# Side-chain swaps in a minibinder against heat shock protein 15

Target, heat shock protein 15 from Bacteroidota: MRIDKYLWAIRVFKTRADAVDACRGSRIKIDGQSVKPSREVRQGDTIVVRKGAVCHEYLVLMPVDRRQPAKDVPLYVRDVTPAEELKKLALPAETVVIYRKKGTGRPTKKERRQLDEIMDING

Starting binder, 71 residues: GGEEEEMVARENREAMRELREVIRDPEASARAREIARIYLRPIRRGEEGYTYSAVQFVMERRAEKARRRAQ

All three binder helices met the target. Helix 1 paired glutamates with the target's basic R11, K14 and R67, while helix 2 lay against its L86, K87, L89 and A90. Helix 3 set Y52 among target R11, V12, Y58 and V73, then ran past the strand carrying R78 and D79.

The structures and binding effects described here are computed estimates that only experiments could confirm. Each step swapped residues in the incumbent, the best binder up to that point.

1. E11→H: predicted binding deteriorated sharply versus the starting design, which remained the incumbent. The glutamate, on helix 1, had formed a salt bridge with target R11 and a hydrogen bond to the backbone of target A70. The variant could not be placed reliably, but a shorter, mostly neutral histidine would probably struggle to reproduce those contacts.

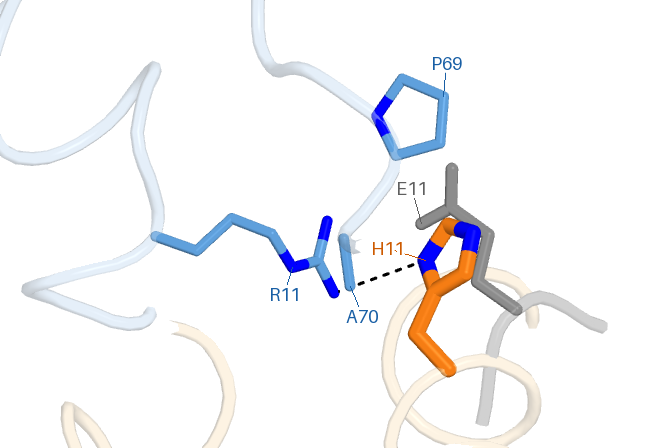
E11→H, with the old side chain in gray, the new one in orange and target R11, P69 and A70 in blue. These views use one predicted model apiece and draw its polar contacts as dashes; only those that persist from model to model count as bonds in the text.

2. When I35→Q and E60→K were applied, modelled binding went down, and neither was kept. I35 on helix 2 had no lasting contact, whereas E60 on helix 3 had paired with target R78. Lysine might have repelled that arginine, but with simultaneous swaps and no dependable bound structure, the cause stayed open.

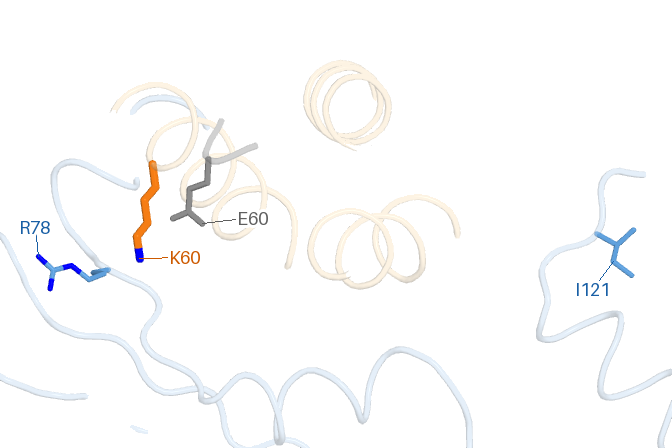
E60→K, shown with target R78 and I121.

3. The variant with R31→E and Y52→W was predicted to be greatly improved, and it became the incumbent. The tyrosine had hydrogen-bonded to target Y58. Tryptophan instead bonded to the backbone of target I10, still lay against Y58 and V73, and extended to A70, V77, R78 and D79. Binder E31 on helix 2 only grazed target A83. The larger ring plausibly filled this largely nonpolar pocket better, although neither swap was tested alone.

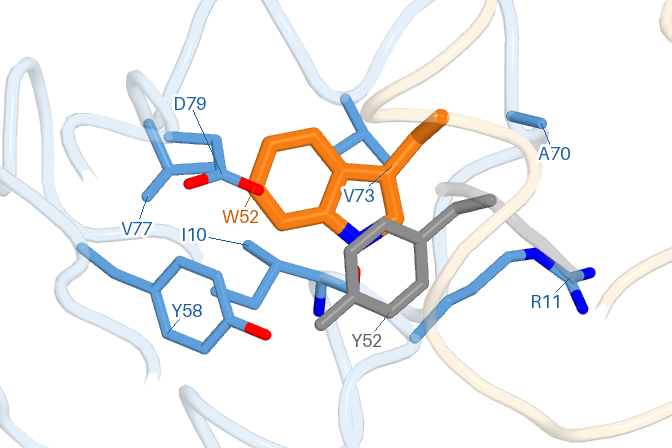
Y52→W among target I10, R11, Y58, A70, V73, V77 and D79.

4. With Y50→N and E60→F applied, expected binding was greatly reduced, so both were dropped. Y50 on helix 3 had rested against target H56 and L89, a surface that a small, polar asparagine would likely cover poorly. Phenylalanine, meanwhile, could not form a salt bridge with target R78. No trustworthy complex emerged to help apportion the loss.

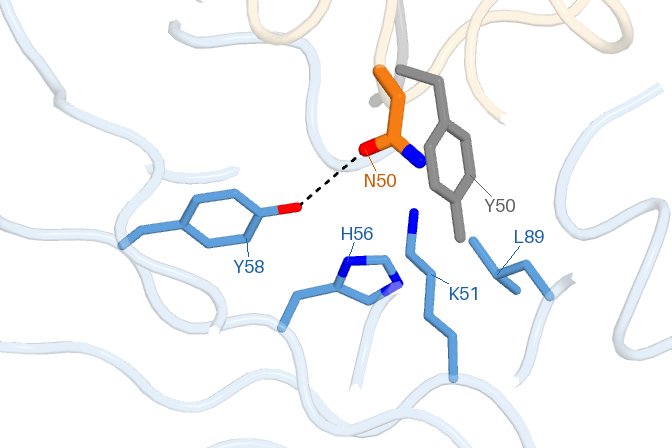
Y50→N, shown with target K51, H56, Y58 and L89.

5. M7→Y with T51→W: computed binding fell far below the incumbent's. On helix 1, tyrosine touched target P69 just as methionine had. On helix 3, tryptophan added target R11 and V73 to threonine's contact with A70. However, salt bridges from binder E4 to target R11 and from binder E48 to target R67 disappeared, suggesting that the added bulk disturbed nearby charge pairs.

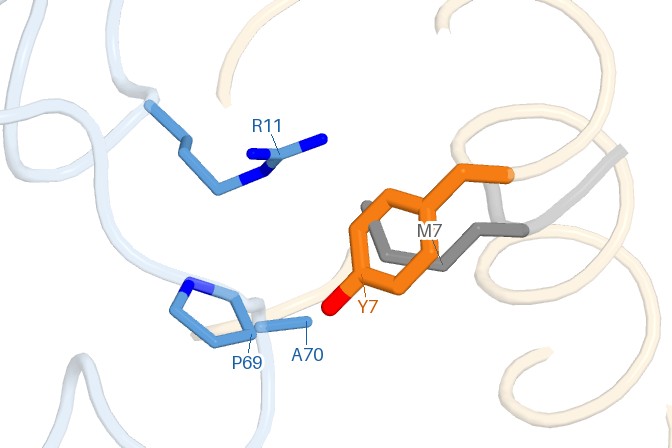
M7→Y, shown with target R11, P69 and A70.

6. When E48→P and W52→L were applied, predicted binding dropped steeply. E48, in the loop before helix 3, had paired with target R11 and R67 and made a backbone hydrogen bond to target K51. Proline removed the charge and restricted the backbone, while leucine lacked tryptophan's broad ring and hydrogen-bond donor. Either could have mattered, and the variant's placement was uncertain.

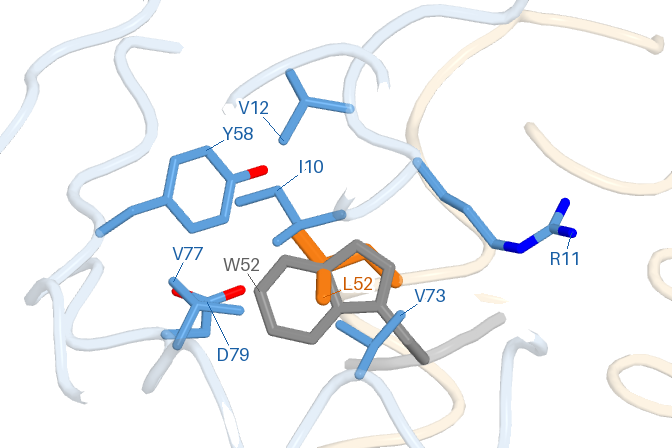
W52→L, shown with target I10, R11, V12, Y58, V73, V77 and D79.

7. Binding-wise, the Q56→D variant was modelled as badly impaired. The glutamine on helix 3 had lain along target R78 and D79 and hydrogen-bonded to the latter's backbone. Aspartate hardly reached them, and binder E60 lost its pairing with target R78. The new side chain was probably too short, and its charge may have been unwelcome near target D79.

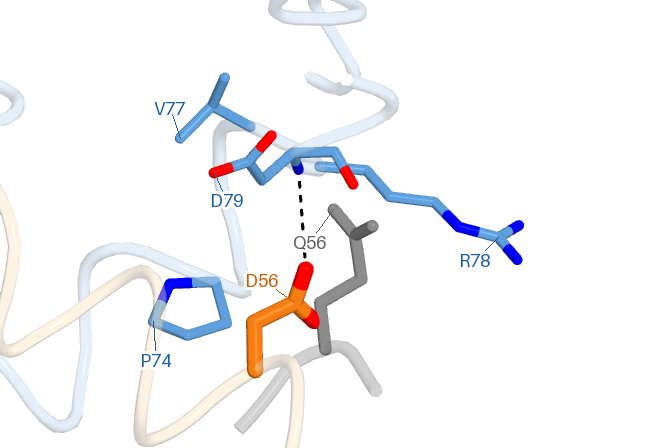
Q56→D, shown with target P74, V77, R78 and D79.

8. With E11→W applied, binding was predicted to be much reduced. Tryptophan still touched target A70 but gave up the hydrogen bond to its backbone, and binder T51 and W52 both lost contact with that alanine. As in step 1, a ring seemed a poor substitute for a flexible hydrogen-bond acceptor.

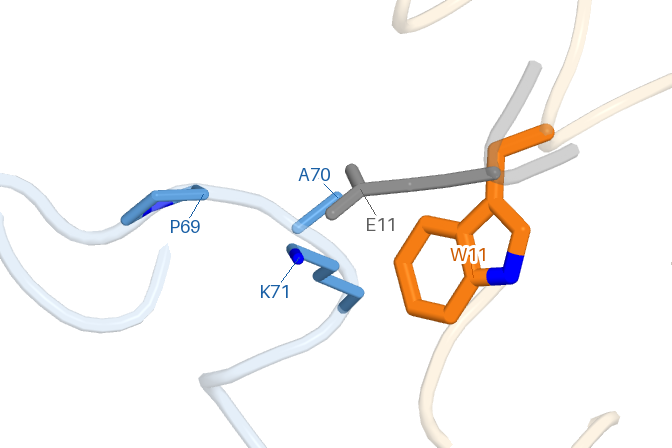
E11→W, shown with target P69, A70 and K71.

9. E48→R: modelled binding deteriorated severely versus the incumbent. The swap put a positive charge where glutamate had paired with target R11 and R67 and leaned on F13 and K14. Repulsion from this basic patch was the likely reason, though the variant gave no reliable structure to confirm it.

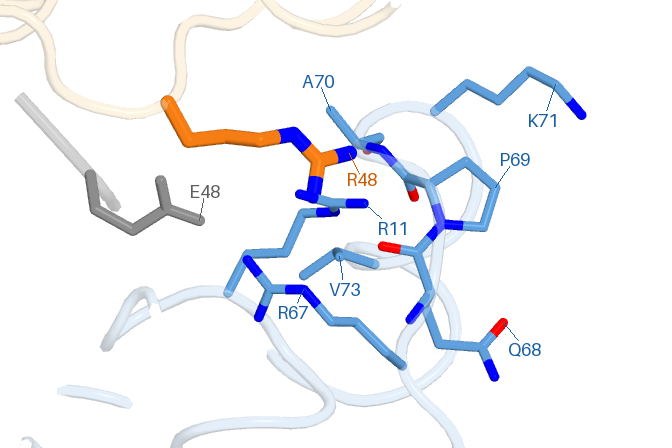
E48→R, with the variant laid onto the earlier design's pose, alongside target residues including R11, R67 and A70.

10. When T51→F and V55→W were applied to helix 3, computed binding went far down. Phenylalanine kept threonine's contact with target A70, and both new rings pressed on target K71, which valine had only brushed. These contacts did not explain the loss, although, taken with step 5, the result hinted that large rings fitted poorly here.

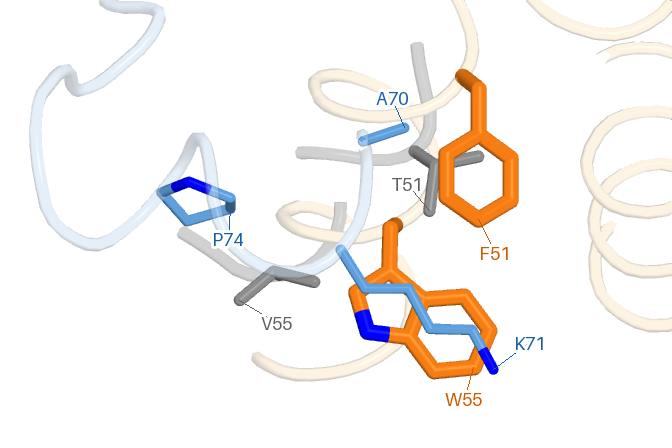
T51→F and V55→W, shown with target A70, K71 and P74.

11. In predicted binding, the R61→F variant was improved, and it became the incumbent, retaining E31 and W52. Neither side chain at this helix 3 position made persistent contact with the target. Elsewhere, target R11 gained a salt bridge with binder E11 and lost one with binder E4, while binder T51 left target A70. The contacts offered no clear explanation, so the benefit may have been indirect.

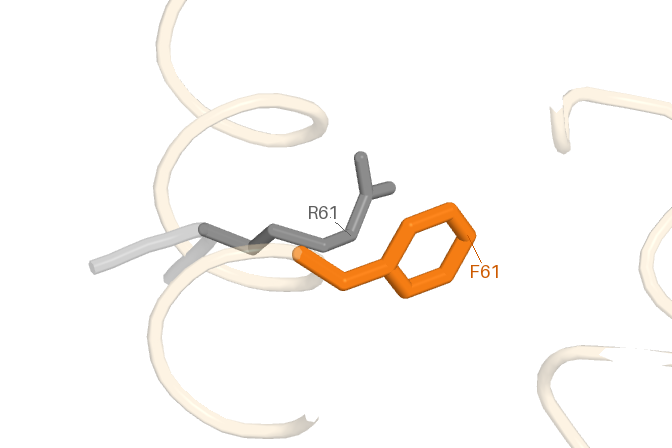
R61→F, with no target residue near enough to be drawn.

12. With R45→E applied, expected binding was roughly maintained, and the incumbent stayed. Neither residue at this helix 2 position engaged the target consistently, which probably explained why reversing a charge mattered so much less than at binder position 48.

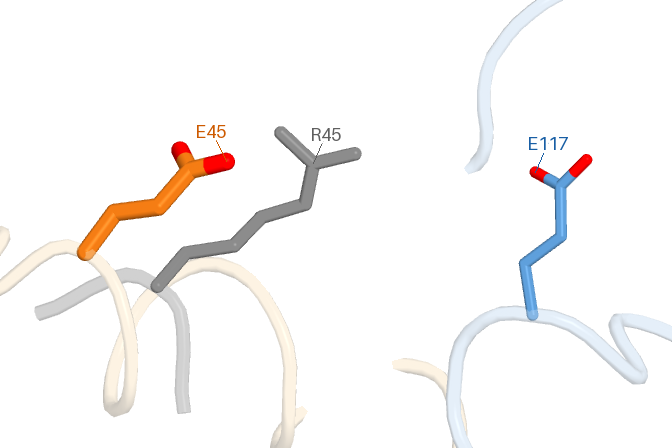
R45→E, shown with target E117.

13. I35→Y with E48→D: predicted binding deteriorated versus the incumbent. Tyrosine settled against target A83 and L86, which isoleucine had only skimmed. Aspartate kept the backbone hydrogen bond to target K51 but lost the salt bridges to R11 and R67 and the packing on F13 and K14. This suggested that the binder's loop needed reach as well as charge, though the swaps were not separated.

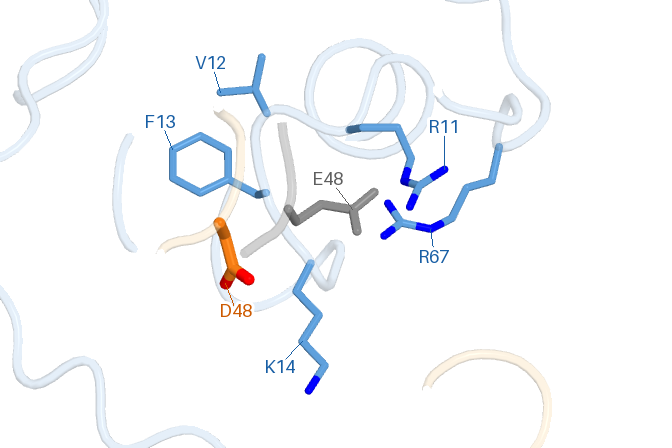
E48→D, shown with target R11, V12, F13, K14 and R67.

14. When E48→Y and W52→Y were applied, modelled binding fell sharply. Binder Y48 spread over target R11 through K14 and made hydrogen bonds to R67 and the backbone of R11, but the salt bridges were gone. Binder Y52 resumed its starting contacts, giving up target I10, A70, V77 and D79. The new contacts apparently could not offset the combined losses.

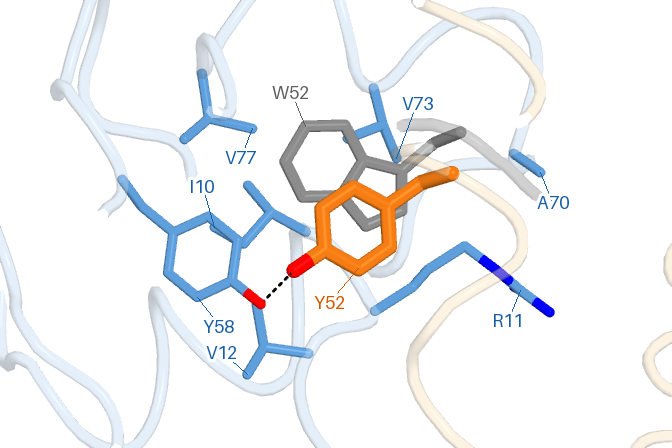
W52→Y among target I10, R11, V12, Y58, A70, V73 and V77.

15. The variant with E4→D and Y39→K was essentially unchanged in computed binding and was not carried forward. On helix 1, the shorter acid switched from target R67 to R11. On helix 2, lysine formed a salt bridge with target D79, which tyrosine had scarcely met. Binder E11, E31 and E48 each lost a charge pairing, so gains and losses may have cancelled.

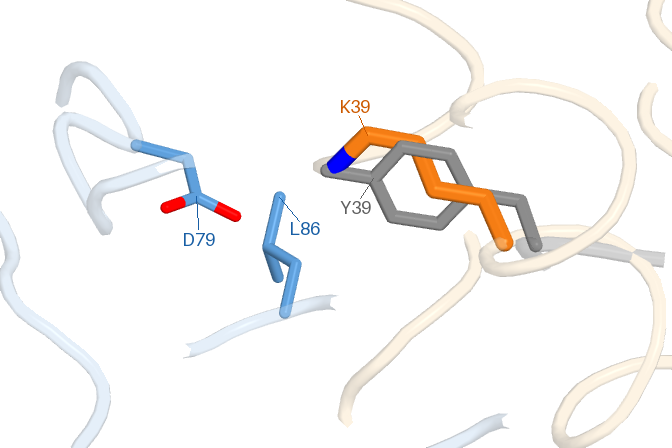
Y39→K, shown with target D79 and L86.

16. With E60→L applied, predicted binding was about level, leaving the incumbent in place. Leucine gave up the salt bridge to target R78 and found no regular partner. That bridge therefore seemed dispensable, and its removal alone was unlikely to explain steps 2 and 4.

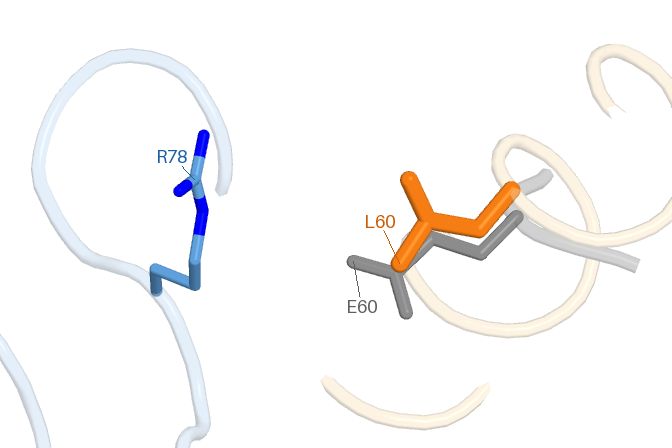
E60→L, shown with target R78.

17. Q56→N: modelled binding deteriorated greatly versus the incumbent. Asparagine touched target P74 but lost glutamine's packing on R78 and D79 and its hydrogen bond to the D79 backbone. Because this neutral amide fared poorly, as aspartate had, the missing methylene was the likeliest shared cause.

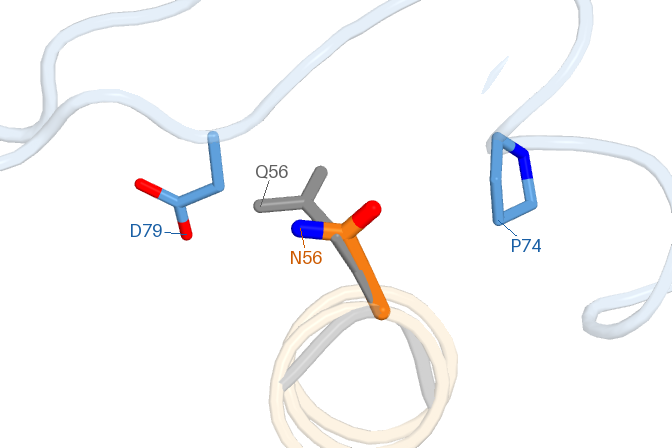
Q56→N, with the old binder laid onto the new pose, alongside target P74 and D79.

The best design overall was the incumbent from step 11, which carried R31→E, Y52→W and R61→F. It was predicted to bind far better than the start, with a confidently modelled interface.

Final binder: GGEEEEMVARENREAMRELREVIRDPEASAEAREIARIYLRPIRRGEEGYTWSAVQFVMEFRAEKARRRAQ

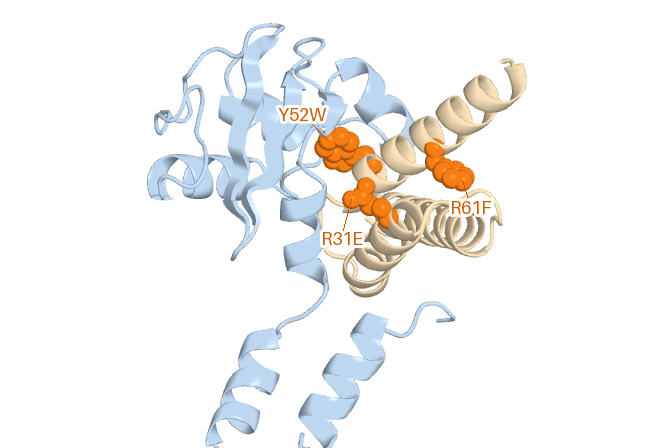
The final complex, with the target in pale blue, the binder in pale orange and the side chains from R31→E, Y52→W and R61→F as orange spheres.

The predictions favored a binder with tryptophan at position 52, lying among target Y58, A70, V73 and V77 and hydrogen-bonding to the backbone of I10. Around it they favored long polar side chains: glutamate at 48 for target R11 and R67, glutamate at 11 for the backbone of target A70, and glutamine at 56 for the backbone of target D79. In the final model, binder Y50 covered target H56 and L89, binder I38 supplied nonpolar packing around target L86, and binder E31 paired with target K87, though none of these was tested alone. Phenylalanine at 61 helped without steady contact, while positions 45 and 60 each tolerated a swap.

The changes to avoid, by these predictions, were shortening binder Q56, putting a ring at position 11 and reversing the charge at 48. Paired swaps also argued, less directly, against a shorter or uncharged residue at 48, smaller side chains at 50 and 52, and bulky aromatics around 51.